# Mutating a minibinder against the helicase SrmB

The target is an archaeal ATP-dependent RNA helicase, SrmB, possibly just one domain of it. Its site combines helical surfaces with loops, including the amino terminus.

Target sequence: MLRGFTPRLYQETILATAAMKNTLVVLPTGMGKTGVALLLAAQRLSQYPQSKILILAPTKPLAEQHLETFKKALELPEEKFVLFTGEVAPEKRAEIWQTAQIIFSTPQGLENDIIGNKIDISKVSLLVFDEAHRATGDYSYVFLAKQYQRKADWPRILALTASPGSDTTTIEEVCNNLGIEAVEIRTEKDPDVEPYVQPIDIEWKKVELPEEFKKVQRLLQQCIKSKIEQLKQYGIKGTFLSK

Starting binder, 94 residues: QERWKQVNEPRDNEFEVKVISTKPSVGWALIRVTHRKTGSLDYPEVKKGDPPVRIPGSNVGMELVKISEDELVLRLIDLKTGESETRVFRRVRQ

Here is the predicted structure of the unmutated complex.
Amino acid sequence: MLRGFTPRLYQETILATAAMKNTLVVLPTGMGKTGVALLLAAQRLSQYPQSKILILAPTKPLAEQHLETFKKALELPEEKFVLFTGEVAPEKRAEIWQTAQIIFSTPQGLENDIIGNKIDISKVSLLVFDEAHRATGDYSYVFLAKQYQRKADWPRILALTASPGSDTTTIEEVCNNLGIEAVEIRTEKDPDVEPYVQPIDIEWKKVELPEEFKKVQRLLQQCIKSKIEQLKQYGIKGTFLSK
Amino acid sequence: QERWKQVNEPRDNEFEVKVISTKPSVGWALIRVTHRKTGSLDYPEVKKGDPPVRIPGSNVGMELVKISEDELVLRLIDLKTGESETRVFRRVRQ
């Protein structure tokens, strides 16, 4: 199903977790978060060939970028890929939904369509949240995740972010809101990532990224430890989840 | 990362098969399948007792026959003819 795509070791290692559990993936910008979504989409379509894949991004340009990446890599007819934005009328979205297989959308219109019973998400086998750190308060991601988990026949959530926030309470809120069961974190220094890191020649960018990323990494490691402790009362072994 | 090596020779080499991850306690594995002529990739999950999972774009099904800490056996079945072969994997330990 995937063609012209060479998976990186860390993308396949993350896939092993994400195939079994709702997973938050934290990867630096440019380290192929979309590639993880692409691998998991192919995996879900192998299991559920007639199912739908729903990829959410907060803005039209981000959703379009994901659409272009998926169209190039997935061996599906071009008409199976659709983009929903606020500019598409609700009645038109409901019509297109019937035959679409891979849907890229901003979240707000989709929330309204579900409230109005215009689309049925029960056959979505993968729901992807790009910029998952936005899943707080009353942002549309929160509603969509809750409805999806209630209605889906074959639920799987993948949450992607480069910057999940600096506050432990906020990170826990995101994980709870999206139903996250596992967290996969990679930095440029991780053994399965290090072979794929390219030298960055722009000093301004290097200084800014390392410090902010280190703060985020520390907070997420604390969050993972807290979630692993909570999960231990259900018999889940923490040693293998810490990767 | 888990390491598995196929220890038998396949009769038909249409697909390269790699074991990505296993959970023997629940009879589960994640497999990478590569179509050798096209380079097309698929990532079926297989569970013991489940019917064969069809490899997209083919008439071949894949099923998990056996899984333990040290051995994994897959069956590749031509869903049209019923002909099958097994692929036997042993865990490589460091």

All structures and binding effects here are computed estimates that only experiments could confirm. Each round mutates the incumbent, the best design so far, and is judged against it.

## Round 1: Y43V

Q: Binder Tyr43, on strand 4, hydrogen-bonds to target Glu12 and packs against Glu12, Leu15, Leu39 and Gln43. Is Y43V predicted to bind less well than the incumbent?

A: Yes, less well. Valine keeps only Leu15, although binder Leu41 gains packing on target Leu2. It probably lacks the reach, as well as the hydroxyl, to replace tyrosine.

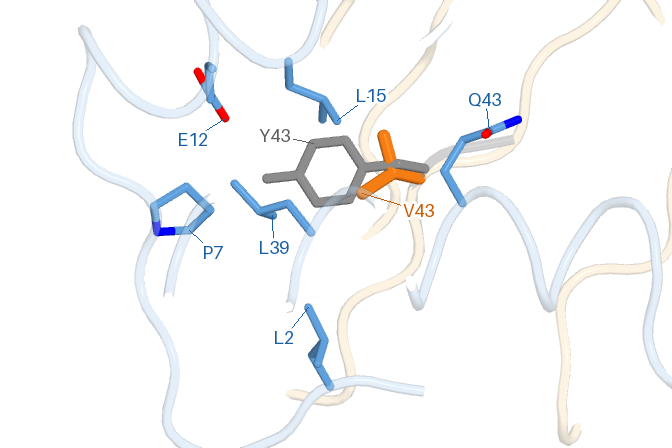
Y43V near target Glu12, Leu15, Leu39 and Gln43, with the old side chain gray, the new one orange and target residues blue. These views use one predicted model apiece and draw its polar contacts as dashes; a bond that most other predictions lack is treated as absent in the text.

## Round 2: R32P

Q: Binder Arg32, on strand 3, forms a salt bridge with target Glu12. Is R32P expected to enhance or reduce affinity?

A: It is expected to reduce it sharply, and no reliable pose emerges. Proline removes the charge and a backbone hydrogen-bond donor, so it may also disrupt the strand.

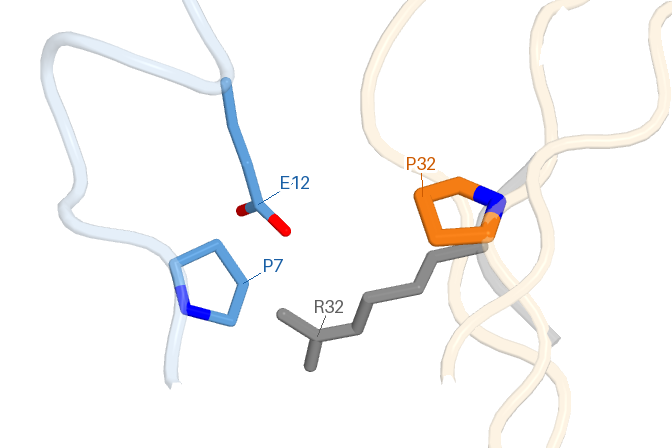
R32P overlaid on the incumbent's pose, with target Pro7 and Glu12.

## Round 3: D12S

Q: Binder Asp12 sits in a loop without lasting target contact. Which is modelled to bind more tightly, D12S or the incumbent?

A: The variant, which becomes the incumbent. Serine makes no lasting contact either, so the contacts leave the gain unexplained.

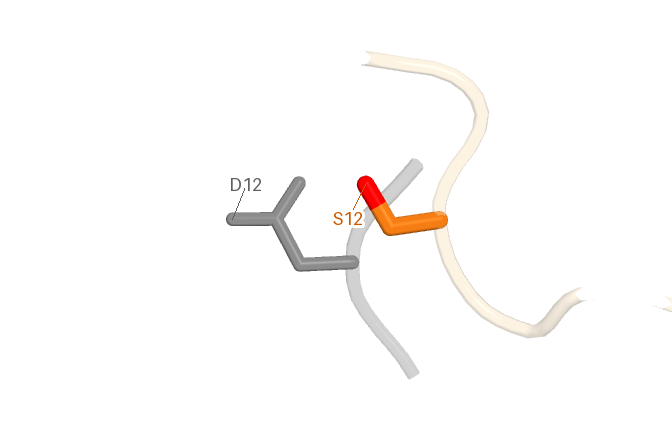
D12S, with no target residue close enough to draw.

## Round 4: P56S

Q: In the incumbent, binder loop residue Pro56 rests against target Ser46. Would P56S weaken predicted binding?

A: No, it does about as well, and the incumbent stays. Serine lies against target Met1, which binder Asp42 stops packing on. The loop apparently does not need proline's rigidity.

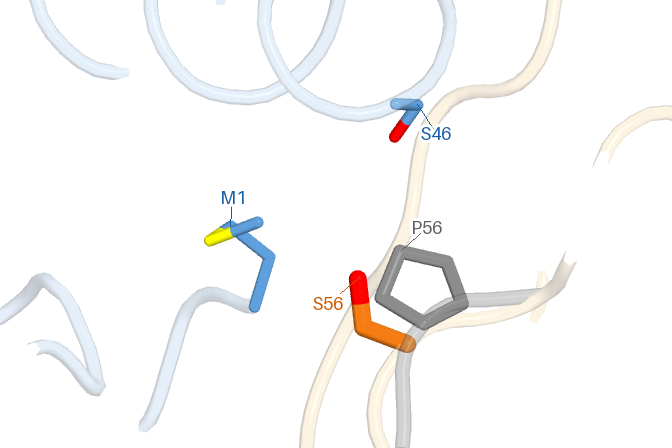
P56S with target Met1 and Ser46.

## Round 5: L41R + E45D

Q: On binder strand 4, Leu41 pairs its backbone with target Met1 and Leu2 and packs on Pro7, while Glu45 lies against Gln47 with a backbone hydrogen bond. Should L41R + E45D raise or lower computed affinity?

A: It lowers it greatly, leaving no dependable pose. Arginine may suit the nonpolar Pro7 contact poorly, and aspartate tends to disfavor strands, but their effects cannot be separated.

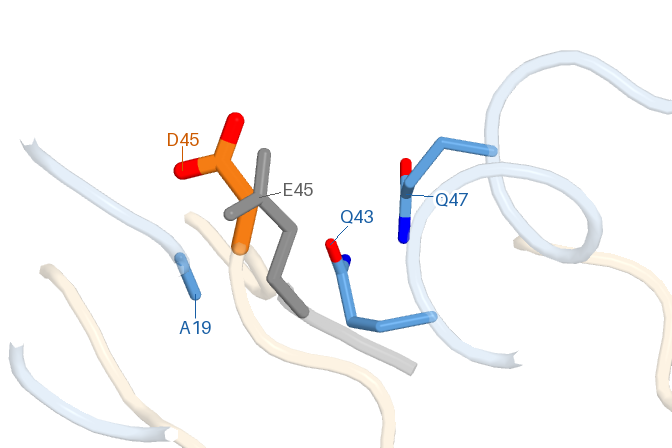
E45D overlaid on the incumbent's pose, with target Ala19, Gln43 and Gln47.

## Round 6: T38E + E45H

Q: Binder loop residue Thr38 grazes target Arg3, and Glu45 still meets Gln47. Between T38E + E45H and the incumbent, which is the tighter predicted binder?

A: The incumbent, by far. The variant has no convincing placement, so there are no contacts to explain the loss, and either mutation could be responsible.

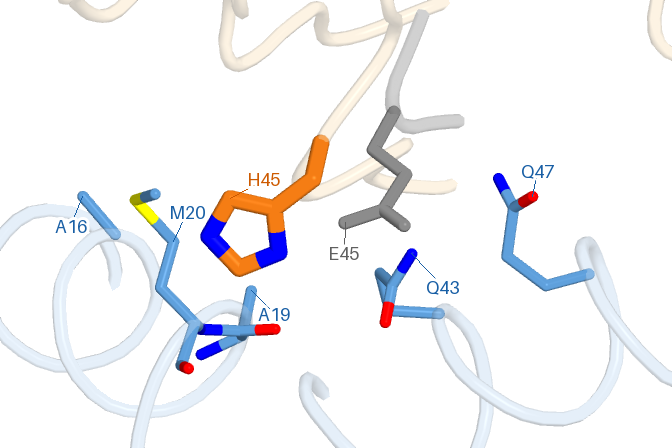
E45H overlaid on the incumbent's pose, with target Ala19, Met20, Gln43 and Gln47.

## Round 7: H35K + E45A

Q: Binder His35, on strand 3, has no persistent target contact, whereas Glu45 touches Gln47. Is H35K + E45A expected to bind less well than the incumbent?

A: No, better, and both mutations carry forward. Lys35 makes no stable contact. Ala45 keeps the backbone bond to target Gln47 without the packing, and binder Pro56 leaves target Ser46. Glutamate's side chain seems dispensable, though neither mutation can be credited alone.

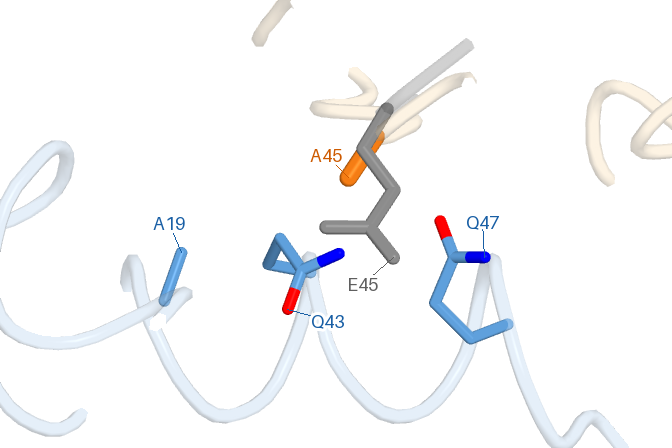
E45A with target Ala19, Gln43 and Gln47.

## Round 8: V53I

Q: Binder loop residue Val53 only brushes target Ser46 and Gln47. Is V53I predicted to be affinity-enhancing or affinity-reducing?

A: Neither, so valine stays. Isoleucine touches the same pair just as lightly, suggesting its extra carbon finds nothing to fill. Binder Pro56 regains target Ser46, while Ala45 loses its bond to Gln47.

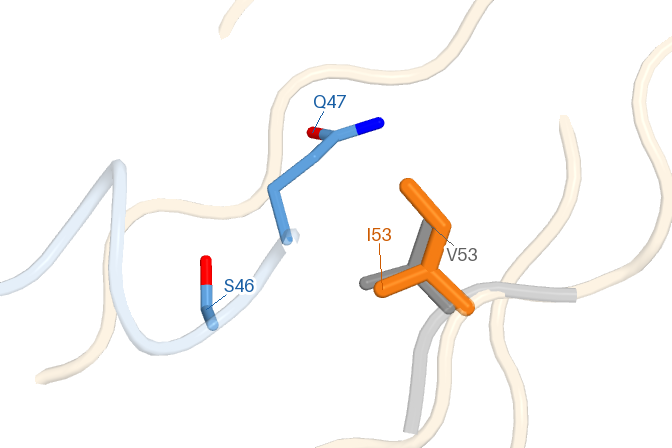
V53I with target Ser46 and Gln47.

## Round 9: G27D

Q: Binder Gly27, on strand 3, makes no regular target contact. Does G27D or the incumbent bind more tightly in the models?

A: They look equivalent, and glycine stays. Aspartate also finds no partner, which may explain the tolerance. Again binder Pro56 gains target Ser46 and Ala45 loses its Gln47 bond.

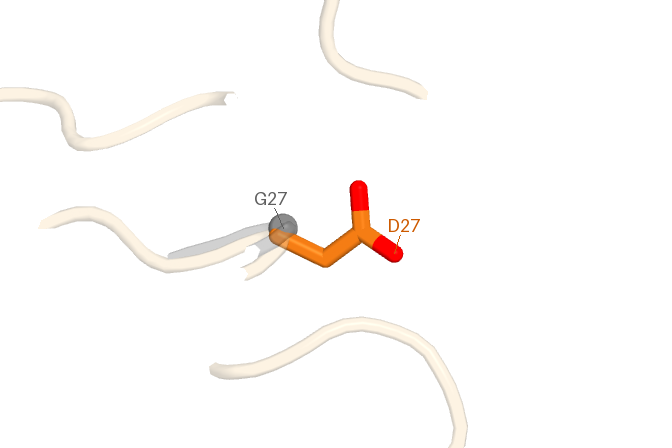
G27D, with no target residue within drawing range.

## Round 10: K23V + W28Y

Q: Binder Lys23, on strand 2, packs against target Met20, and Trp28, on strand 3, covers Ala19 and Met20. Would K23V + W28Y be expected to bind less well?

A: No, about as well, and the incumbent holds. Both replacements keep Met20. Tyr28 gives up Ala19, but binder Leu30 picks up target Ala19 and Gln43. Binder Tyr43 adds a backbone bond to target Gln43, while binder Ile20 loses target Glu12. These shifts may offset one another.

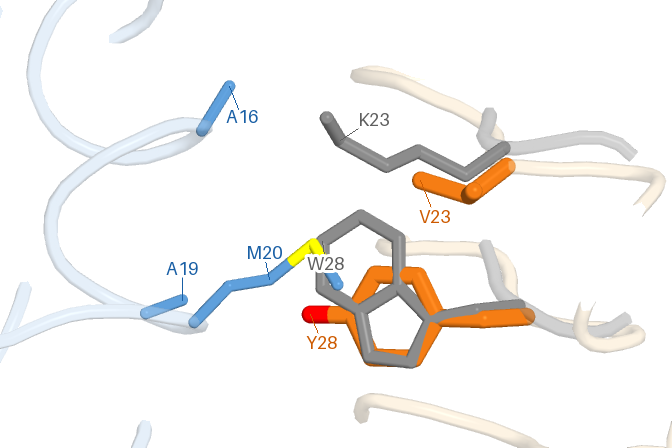
K23V + W28Y with target Ala16, Ala19 and Met20.

## Round 11: L30D

Q: Binder Leu30, on strand 3, sits against target Leu15 and Ala16. Is L30D likely to enhance or reduce computed affinity?

A: It reduces it severely. The binder adopts a different pose, with Asp30 hydrogen-bonding to target Gln147 and forming a salt bridge with Arg150. Burying a charge against the original nonpolar patch is probably too costly.

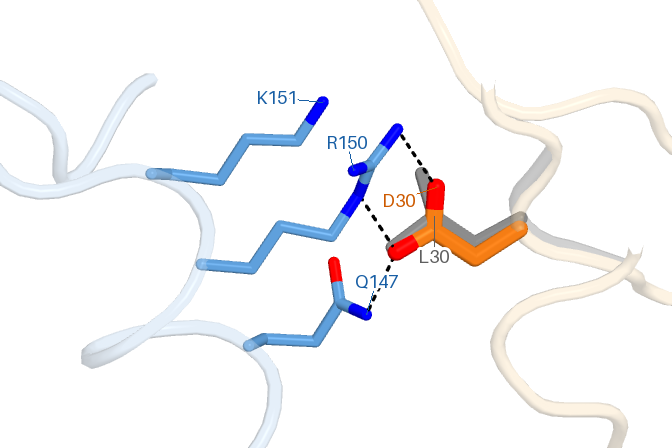
L30D with the earlier binder superimposed, near target Gln147, Arg150 and Lys151.

## Round 12: S40K + R54E

Q: Binder Ser40, on strand 4, hydrogen-bonds to target Glu75 and the Met1 backbone, while loop residue Arg54 skims Ser46. Which should bind more tightly by prediction, S40K + R54E or the incumbent?

A: The incumbent, by a wide margin. Lys40 trades serine's bonds for a salt bridge with target Glu75 and packing on Glu75 and Arg3. Glu54 still skims Ser46. Binder Leu41 gains target Leu2, and Ala45 loses its Gln47 bond. Lysine beside Arg3 may be unfavorable, but the charge reversal at 54 could equally be responsible.

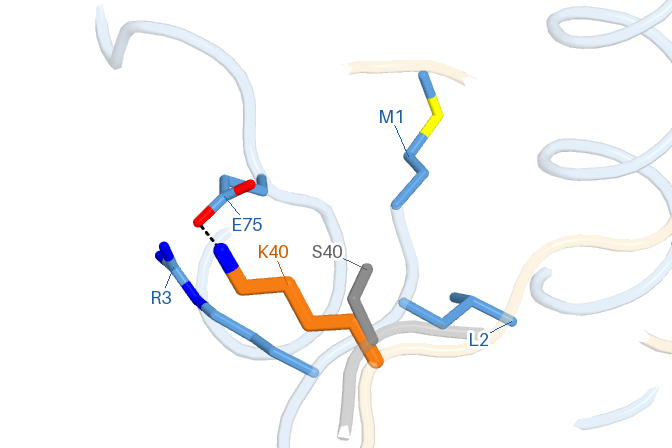
S40K with target Met1, Leu2, Arg3 and Glu75.

## Round 13: P44L

Q: Binder Pro44, on strand 4, lightly touches target Gln43, Ser46 and Gln47. Is P44L modelled to bind less well than the incumbent?

A: No, better, and it takes over. Leucine only grazes target Ser46, but binder Tyr43 gains a backbone hydrogen bond to that serine and Pro56 packs against it. Ala45 loses its Gln47 bond. Removing proline may let the strand settle more favorably.

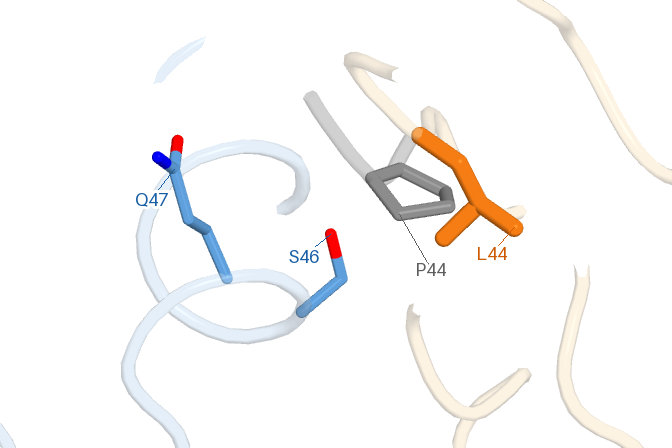
P44L with target Ser46 and Gln47.

## Round 14: R32K + P56V

Q: Binder Arg32 packs against and salt-bridges target Glu12, and Pro56 contacts Ser46. Is R32K + P56V expected to strengthen or weaken binding?

A: Neither, so the incumbent remains. Lysine keeps the salt bridge without the packing, and valine touches target Met1 and Ser46. Binder Tyr43 loses its Ser46 bond. Together with R32P, this suggests that position 32 benefits from a positive, strand-compatible residue.

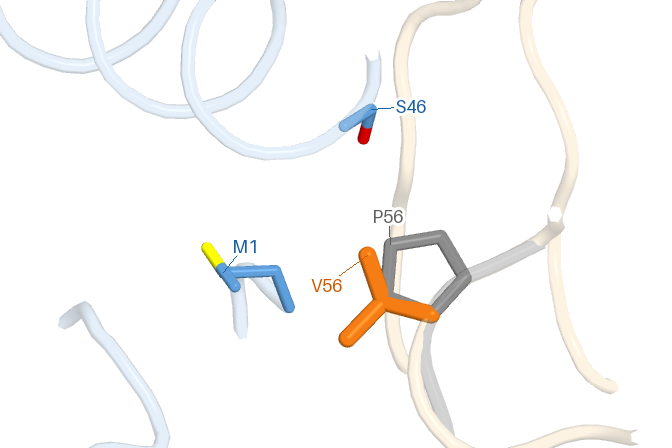
P56V with target Met1 and Ser46.

## Round 15: K23E

Q: Binder Lys23 lies against target Met20. Comparing K23E with the incumbent, which has the higher predicted affinity?

A: Neither stands out, and lysine stays. Glutamate also packs on Met20, as valine does, so the contact probably depends on side-chain carbons rather than charge.

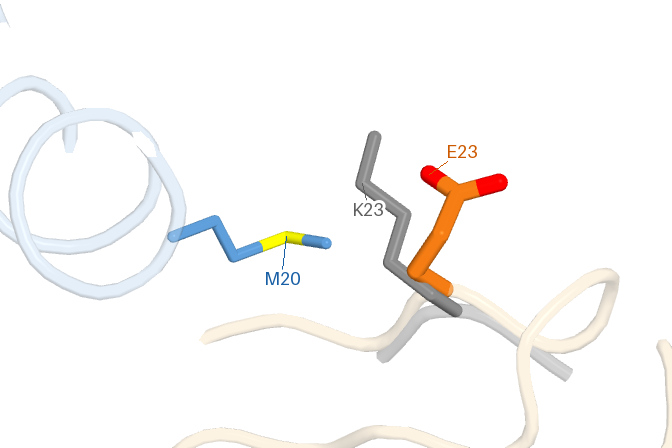
K23E with target Met20.

## Round 16: L30V

Q: Binder Leu30 packs on target Leu15 and Ala16. Would L30V bind less well in the models?

A: Yes, less well. Valine scarcely reaches target Leu15 and Ala19, and binder Tyr43 loses its bond to target Ser46. Nonpolar character alone seems insufficient without leucine's length.

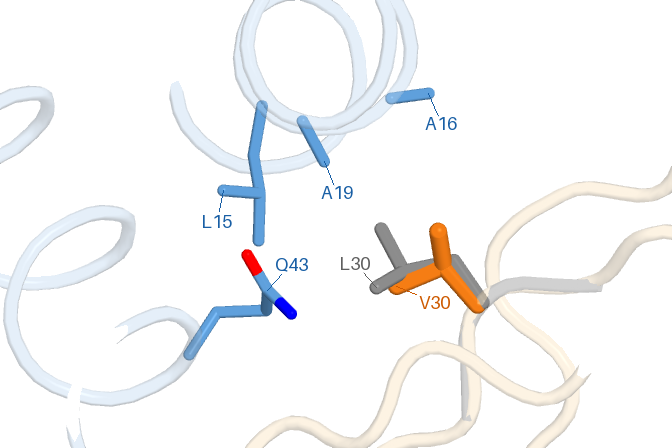
L30V with target Leu15, Ala16, Ala19 and Gln43.

## Round 17: S40I

Q: Binder Ser40 hydrogen-bonds to target Glu75 and the backbone of Met1. Is S40I expected to enhance or reduce affinity?

A: Neither, and serine stays. Isoleucine packs against both residues, and binder Leu41 gains target Leu2. Packing apparently compensates, so losing serine's bonds is unlikely by itself to explain round 12.

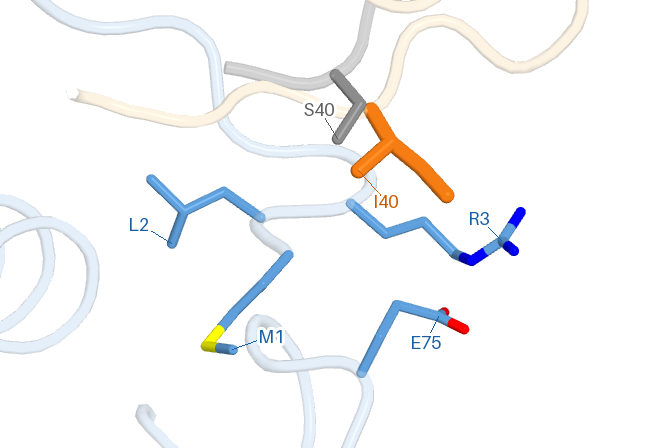
S40I with target Met1, Leu2, Arg3 and Glu75.

## The resulting design

The best design carries D12S + H35K + P44L + E45A. It is predicted to bind far better than the start, with a confidently modelled interface.

Final sequence: QERWKQVNEPRSNEFEVKVISTKPSVGWALIRVTKRKTGSLDYLAVKKGDPPVRIPGSNVGMELVKISEDELVLRLIDLKTGESETRVFRRVRQ

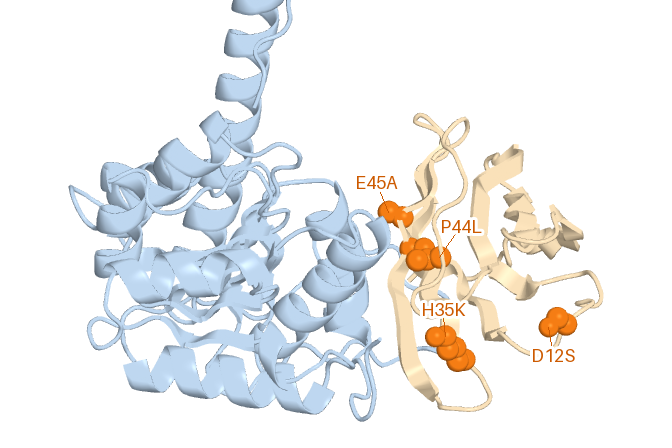
The final complex, with the target pale blue, the binder pale orange and side chains that differ from the start as orange spheres.

## What this target wants from a binder

The predictions favor a strand whose backbone pairs with target Met1 and Leu2 at binder Leu41, supported by a hydrogen bond from binder Asp42. They favor tyrosine at binder position 43, reaching target Glu12, Leu15 and Leu39; leucine at 30, covering Leu15 and Ala16; and a positive side chain at 32, facing Glu12. Leucine is preferred to proline at 44, and serine to aspartate at 12. Alanine at 45 is favored alongside lysine at 35.

There is more latitude around target Met20, where binder position 23 accepts varied side chains and 28 accepts either aromatic tried. Position 40 takes serine or isoleucine, and 53 and 56 tolerate the swaps tested.

The models argue against shortening binder positions 30 or 43 to valine, putting aspartate at 30, or placing proline at 32. They also disfavor L41R + E45D, T38E + E45H and S40K + R54E, though only as pairs.